Student: A lysine on a loop is the only charged side chain in this patch of our target, elongation factor P from Alphaproteobacteria. What does a nanobody need to bind there?

The target is MTRALFLLAGLAACAPAQPIKPVPGGEIGVLQQGFYVCELPGDATGPAGIRQDAQDFSVHNGSRYSTSEGRGTYLLTGDFVVMTSGPKKGQQFRQLSNNFLRELNANGKETDLRCVRRVQNNR

The starting nanobody is QWQLVESGGGLVQAGGSLRLSCTASGFTLSSAITGWYRQTAGNEREWVAFILEDDDIVYADSVKGRFTISRDNAKNTVYLQMNSLKPEDTAVYYCAAFDLKTLRSSWGQGTPVTVSS

Predicted complex (target, then binder):
């Protein structure tokens, strides 16, 4: 008796190039770990950006962040970030790229504040 | 197992109101971040409102002042009161809950809302 076992091997040729999005809303994601440097825009006659050192934060594993004032947690779904505990609790961001967050105010509107993950120097 | 069941969707005239309900079983909503998303037939997907673990609330700009999210811990239920409804609010509304300790999410199957002009 010959068992015809059809192994579901080799589906890679039909797989879509884009990630699967099985549920409307968003997956729980994680921000890239590292130090996020926050600034406001400069004016046309001054510096390109105005540092907001008190807004800076570090992202750690397990959906955690820290500042000089303490530690907290965040939730990332799709491109929406909310700080869910700690010194930045209630602060919101739109993730524009893996390294780039735009702050949202309490009304959900974008503010001028941007926080950008510091990439390592080529030095 | 975690389950979320939405109810309260339907057809309503522009300017009208609806109240959506989402009841959780298998877990306690007050220990999770709970919120509402909506998706239009045109593949748009957007967040609407969240309640954080300590009852802080955030709204999307498009619904602020018209929608109110609340939670009744004794009934393990989250609500979305939708007032001054507009045709652009027409969507399938999804309840969701998120546990940051385990990075687990749970989603309802959605409740359709249609707002006619």
């Amino acid at each position: 008796m010959t068992r015809a076992l059809f192994l579901l091997a080799g589906l890679a040729a039909c797989a879509p190039a884009q990630p699967i999005k099985p549920v409307p809303g968003g997956e729980i994601g994680v921000l890239q770990q590292g130090f996020y440097v926050c600034e406001l825009p400069g004016d046309a006659t001054g510096p390109a950006g105005i540092r907001q050192d008190a807004q800076d934060f570090s992202v750690h594993n397990g959906s955690r962040y820290s500042t000089s004032e303490g530690r907290g947690t965040y939730l990332l779904t799709g491109d929406f970030v909310v700080m869910t505990s700690g010194p930045k609790k209630g602060q919101q961001f739109r993730q524009l790229s893996n390294n780039f967050l735009r702050e949202l105010n309490a009304n959900g509107k974008e503010t001028d504040l941007r926080c950008v993950r510091r990439v390592q120097n080529n030095r | 197992q975690w389950q979320l069941v939405e109810s309260g969707g339907g057809l309503v005239q522009a300017g009208g109101s609806l109240r959506l309900s989402c009841t959780a079983s298998g877990f306690t909503l007050s220990s999770a971040i709970t919120g509402w998303y909506r998706q239009t037939a045109g593949n748009e997907r957007e967040w609407v409102a969240f309640i954080l673990e300590d009852d802080d609330i955030v709204y999307a700009d498009s619904v602020k002042g018209r929608f109110t999210i609340s939670r009744d811990n004794a009934k393990n239920t989250v609500y979305l009161q939708m007032n001054s409804l507009k045709p652009e609010d027409t969507a399938v509304y999804y309840c969701a809950a998120f546990d940051l300790k385990t990075l687990r999410s749970s989603w309802g199957q959605g409740t359709p809302v249609t707002v006619s002009s």

Tutor: We can compare variants, each against the running best. All structures and binding effects here are computed, not measured. Numbering runs sequentially along each chain and follows no antibody scheme.

Student: The first round is Phe50Asn, in the binder's CDR2. Is it a gain-of-affinity substitution?

Tutor: No, it reduces predicted affinity. A small polar amide offers less hydrophobic surface than a ring, which may matter, but neither this variant nor the start is placed reliably on the target. The start remains the running best.

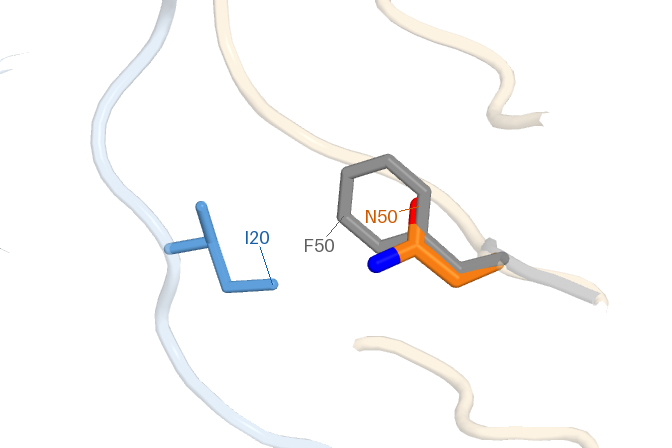
Phe50Asn near target Ile20, with the old binder laid onto the new pose, the old side chain gray, the new one orange and the target blue. In every panel, a dashed line is a polar contact in that particular model; some don't hold up in repeat predictions, and the text doesn't count them.

Student: How would you classify Phe50Trp: affinity-enhancing, affinity-reducing or neutral?

Tutor: Affinity-reducing, by prediction. The pose is still uncertain, so contacts cannot explain it. With both a smaller polar group and a larger ring losing, phenylalanine may offer a suitable mix of size and hydrophobicity.

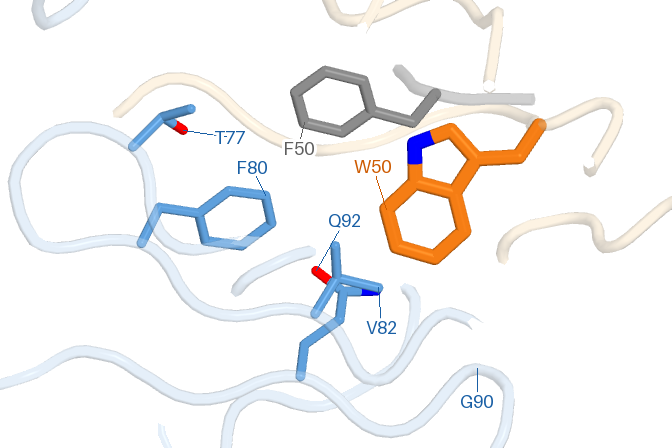
Phe50Trp with target Thr77, Phe80, Val82, Gly90 and Gln92.

Student: Is Ile57Thr, also in CDR2, predicted to improve on the running best?

Tutor: Yes, a large improvement, and it carries forward. The complex now has a well-defined pose, in which binder Thr57 makes a backbone hydrogen bond to target Lys89. Isoleucine has the same backbone, so the benefit is probably indirect. Threonine keeps the branched shape that suits an extended chain while being smaller and more polar, which may help this segment settle against the target.

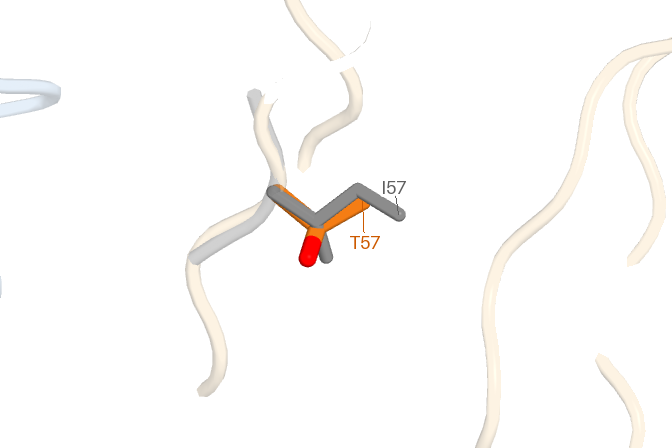
Ile57Thr, with the old binder laid onto the new pose and no target residue close enough to draw.

Student: How does Phe98Trp, in CDR3, fare?

Tutor: It fares far worse in the predictions. Binder Phe98 rests against target Ile28, Leu75 and Thr77, where a loop meets a strand, and with tryptophan the pose becomes uncertain. The double ring may be too bulky for that space. Phe98 stays.

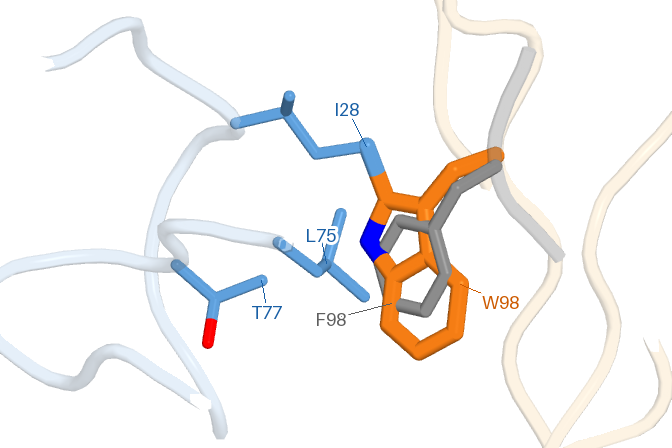
Phe98Trp with target Ile28, Leu75 and Thr77.

Student: Will Thr102Arg, in CDR3, let the binder engage the target more strongly?

Tutor: Yes, more strongly as modelled, so it joins Ile57Thr. Neither threonine nor arginine keeps a steady contact with the target, although binder Leu100 now meets target Ile28. A long, charged side chain is comfortable in solvent and might influence how the loop sits, but no direct contact explains the gain.

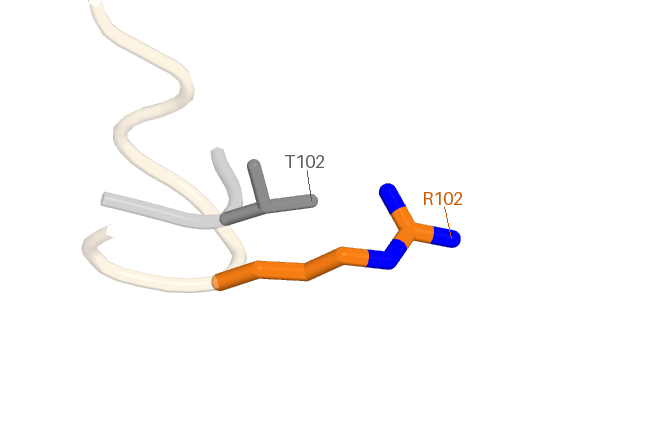
Thr102Arg, with no target residue close enough to draw.

Student: Is Asp56Gly, in CDR2, a gain-of-affinity substitution?

Tutor: No, it sharply reduces predicted affinity. Binder Asp56 forms a salt bridge with target Lys89, whereas glycine holds no lasting contact. The pose shifts: binder Glu44 loses its salt bridge to target Arg94, and binder Trp47 loses target Val82 and Gln92. New contacts with target Thr77, Phe80 and Thr84 do not compensate. Both the missing charge and glycine's flexibility may contribute, and Asp56 stays.

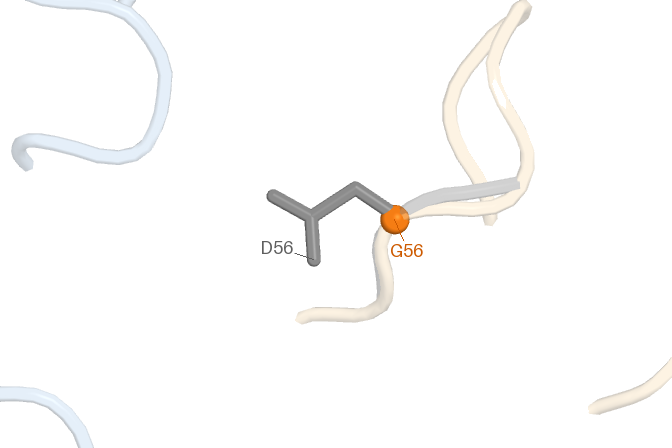
Asp56Gly, with the old binder laid onto the new pose and no target residue near enough to show.

Student: How would you classify Val58Leu, further along CDR2?

Tutor: Affinity-reducing, in the model. Binder Val58 lies against target Thr84 and Lys89, while leucine only grazes target Val82 and Gly90. The binder moves, gaining some packing elsewhere but losing contacts that include its Thr57 backbone bond to target Lys89. The longer side chain seems to disturb a close fit, so valine is kept.

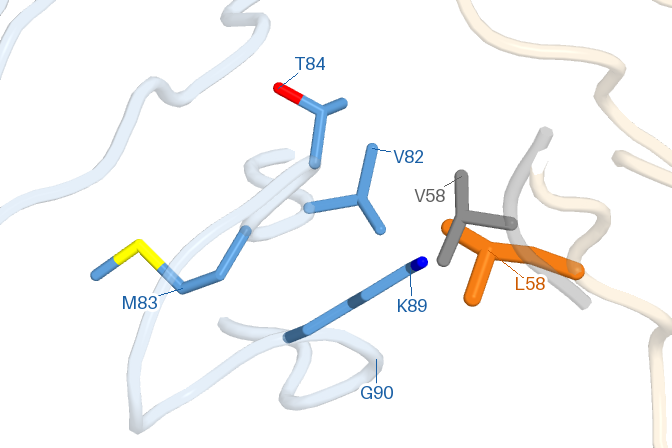
Val58Leu with target Val82, Met83, Thr84, Lys89 and Gly90.

Student: Is Ser105Asp, in CDR3, predicted to be an improvement?

Tutor: No, a large step backward. Both side chains touch target Ile28. The binder's framework gains contacts with target Val23, Gly25 and Thr77 but loses the salt bridge to target Arg94. A plausible cost is placing a carboxylate, which prefers water, against a hydrophobic side chain. Serine remains.

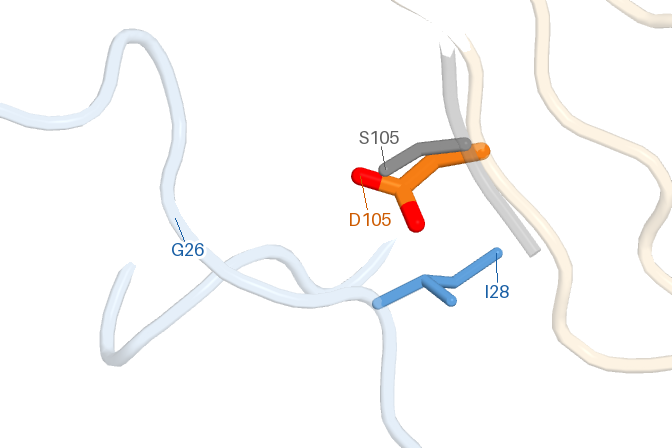
Ser105Asp with target Gly26 and Ile28.

Student: How does Phe98Tyr fare against the running best?

Tutor: It fares far worse by prediction. As with tryptophan, the packing against target Ile28, Leu75 and Thr77 gives way to an unreliable pose. Tyrosine adds only a hydroxyl, which suggests that this spot has little tolerance for extra length or a buried polar group.

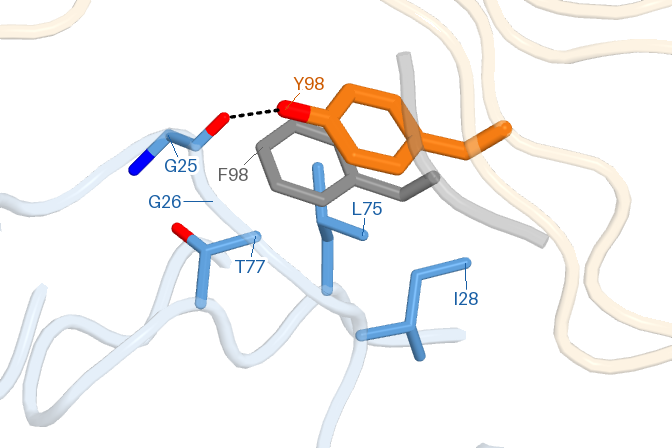
Phe98Tyr with target Gly25, Gly26, Ile28, Leu75 and Thr77.

Student: Will Leu52Thr, in CDR2, let the binder engage more strongly?

Tutor: Yes, stronger binding is predicted, and the edit carries forward. Threonine sits against target Thr84, as leucine does, but the pose shifts. Binder Ile33 now reaches target Thr84, and binder Asp56 meets target Ser85. In exchange, binder Glu44, Phe98 and Leu100 lose target Arg94, Thr77 and Ile28, respectively. A shorter, more polar side chain may better suit this threonine and serine stretch of the target.

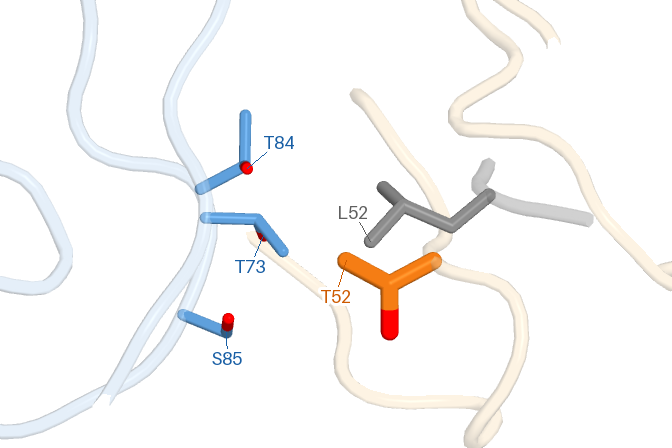
Leu52Thr with target Thr73, Thr84 and Ser85.

Student: Is Phe98Val a gain-of-affinity substitution?

Tutor: No, it lowers computed affinity. In the current pose, binder Phe98 spans target Ile28, Val30, Ser63 and Leu75, and valine reaches only Ile28 and Leu75. A new hydrogen bond to the backbone of target Thr77 and a salt bridge to target Arg64, both from other binder residues, do not offset that. Valine appears too small, just as tryptophan and tyrosine appear too large or polar.

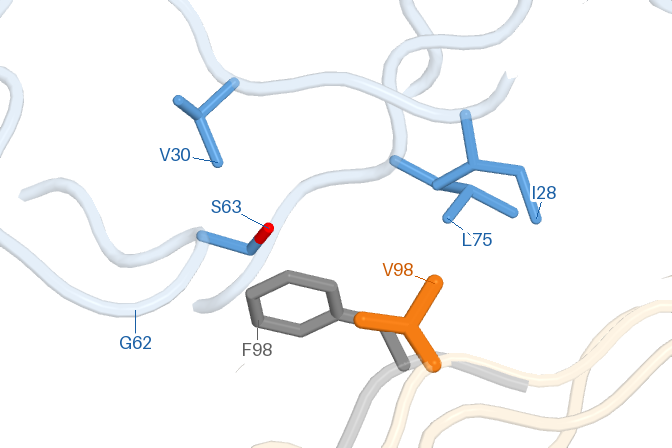
Phe98Val with target Ile28, Val30, Gly62, Ser63 and Leu75.

Student: How would you classify Leu100Phe, in CDR3?

Tutor: Affinity-reducing, as computed. Binder Leu100 makes a backbone hydrogen bond to target Arg64 and touches target Thr73. Phenylalanine lies instead against target Ile28, Ser63 and Leu75, and as the pose shifts, binder Ile33 and Ser105 lose their packing. Accommodating the ring may cost more than its contacts return, so leucine stays.

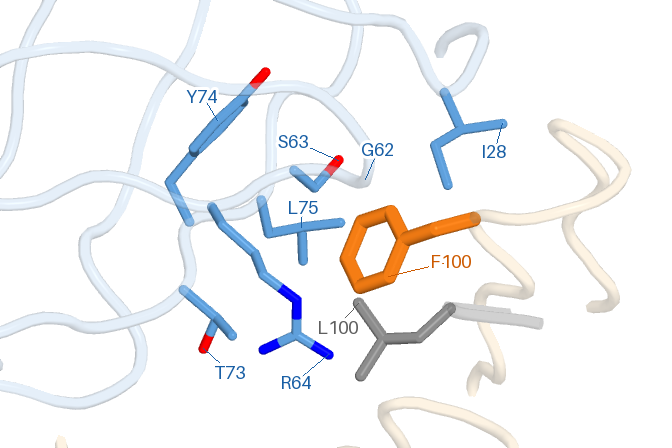
Leu100Phe with target residues including Ile28, Ser63, Arg64, Thr73 and Leu75.

Student: Is Ile33Thr, in CDR1, predicted to be an improvement?

Tutor: Yes, an improvement, and it enters the running best. Binder Ile33 touches target Thr84, while threonine has no persistent partner. Binder Phe98 regains target Thr77, and binder Ser105 loses target Ile28. The contacts do not clearly explain the gain, though less bulk here might let neighbouring residues fit better.

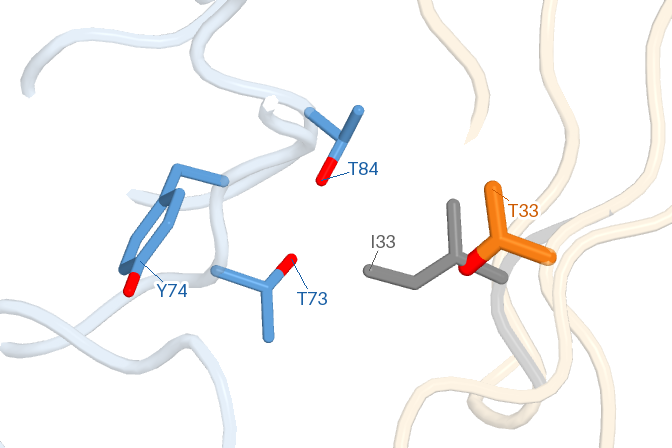
Ile33Thr with target Thr73, Tyr74 and Thr84.

Student: How does Asp54Glu, in CDR2, fare?

Tutor: About equally in the predictions, so Asp54 stays. Aspartate has no steady contact, while the longer glutamate forms a salt bridge with target Arg64. Such a pair may only just repay the cost of shedding water and immobilising two flexible side chains.

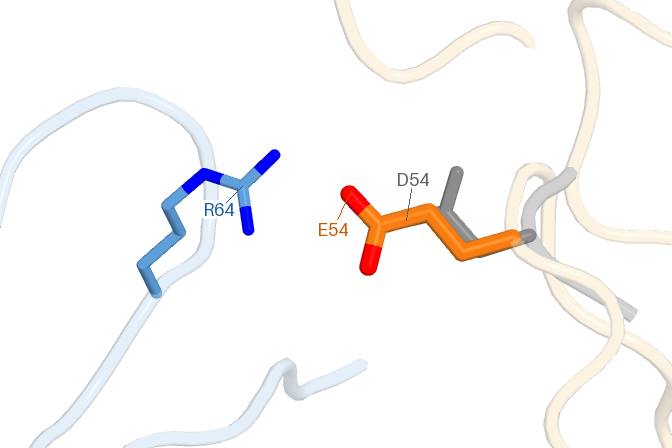
Asp54Glu with target Arg64.

Student: Will Arg104Lys, in CDR3, let the binder engage more strongly?

Tutor: No, it is expected to bind about as strongly, and arginine is kept. Both side chains are positive and only brush target Ile28, so little changes at the interface.

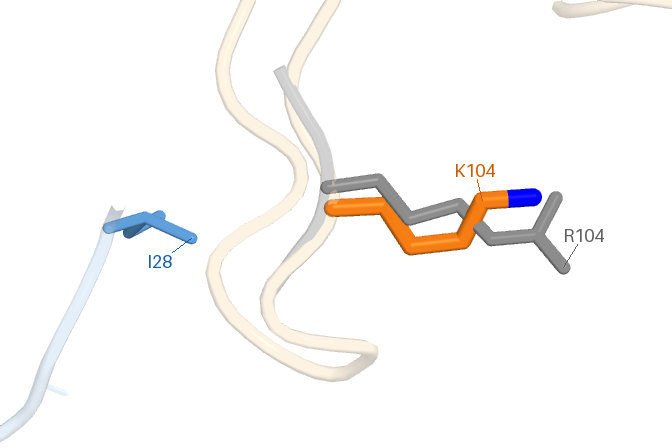
Arg104Lys with target Ile28.

Student: Is Arg104Trp a gain-of-affinity substitution?

Tutor: No, predicted affinity is essentially unchanged, and the edit is not kept. Despite its size, tryptophan makes the same glancing contact with target Ile28. Binder Phe50 loses its contact with target Val82, without an evident net cost.

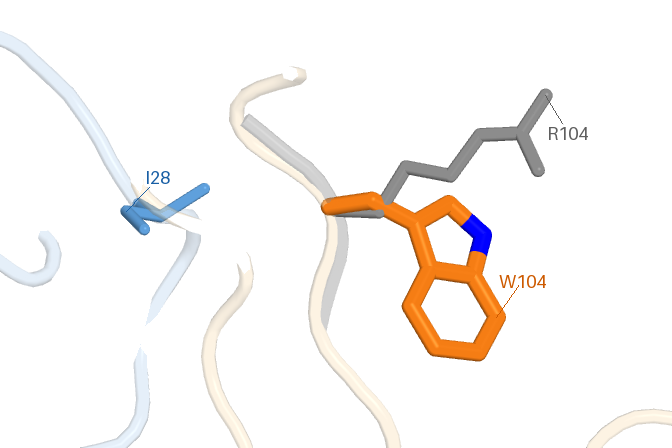
Arg104Trp with target Ile28.

Student: How would you classify Arg104Val?

Tutor: Neutral, by prediction, so Arg104 remains. Valine also just skims target Ile28. Charged, aromatic and small hydrophobic side chains all perform alike, suggesting that this position lies at the rim and contributes little.

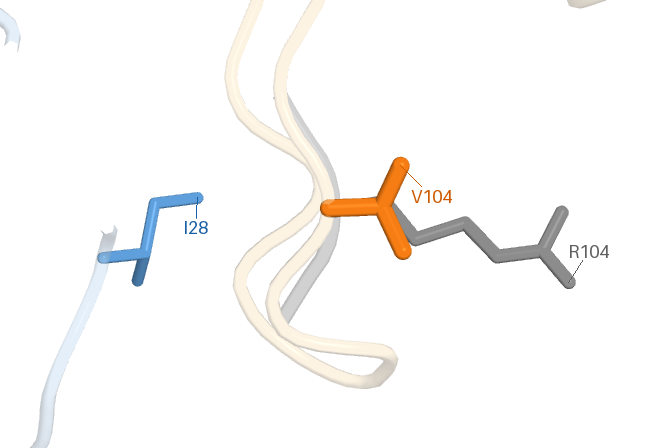
Arg104Val with target Ile28.

Student: Which design is best overall?

Tutor: Ile33Thr+Leu52Thr+Ile57Thr+Thr102Arg, which is predicted to bind far better than the start and has a confidently modelled interface.

Its sequence is QWQLVESGGGLVQAGGSLRLSCTASGFTLSSATTGWYRQTAGNEREWVAFITEDDDTVYADSVKGRFTISRDNAKNTVYLQMNSLKPEDTAVYYCAAFDLKRLRSSWGQGTPVTVSS

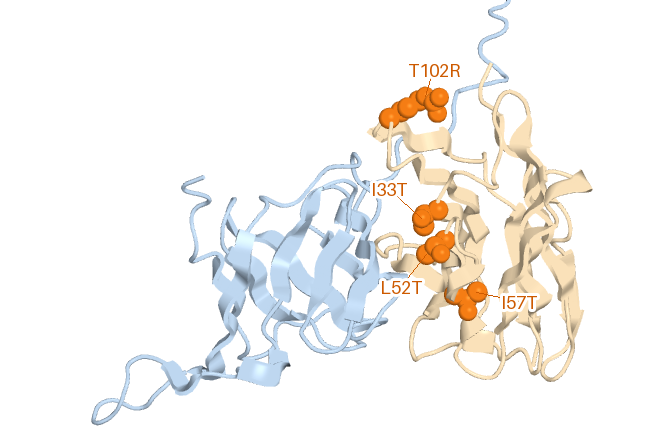
The whole final complex, with the target pale blue, the binder pale orange and the side chains of Ile33Thr+Leu52Thr+Ile57Thr+Thr102Arg as orange spheres.

Student: What does this target want from a binder?

Tutor: The predictions favor closely fitted hydrophobic side chains over its strands and adjoining loops. Binder Phe98 covers target Ile28, Leu75 and Thr77, and binder Phe50 covers target Leu75, Val82 and Thr84. Binder Trp47 lies against target Phe80 and Val82 and hydrogen-bonds to target Gln92. Binder Leu100 and Leu103 share target Ile28, while binder Trp107 rests on target Gly25.

Around target Thr84, Ser85 and Lys89, they favor compact binder residues: Thr52, Asp56, Val58, and Thr57 with its backbone hydrogen bond. Away from direct contact, they prefer threonine at binder position 33 and arginine at 102, while 104 is tolerant.

They disfavor replacing either of those phenylalanines, enlarging binder Val58 or Leu100, putting glycine at 56, or placing a negative charge at 105 beside target Ile28. An added salt bridge or a larger ring is not enough by itself, and the predictions favor side chains sized to the space available.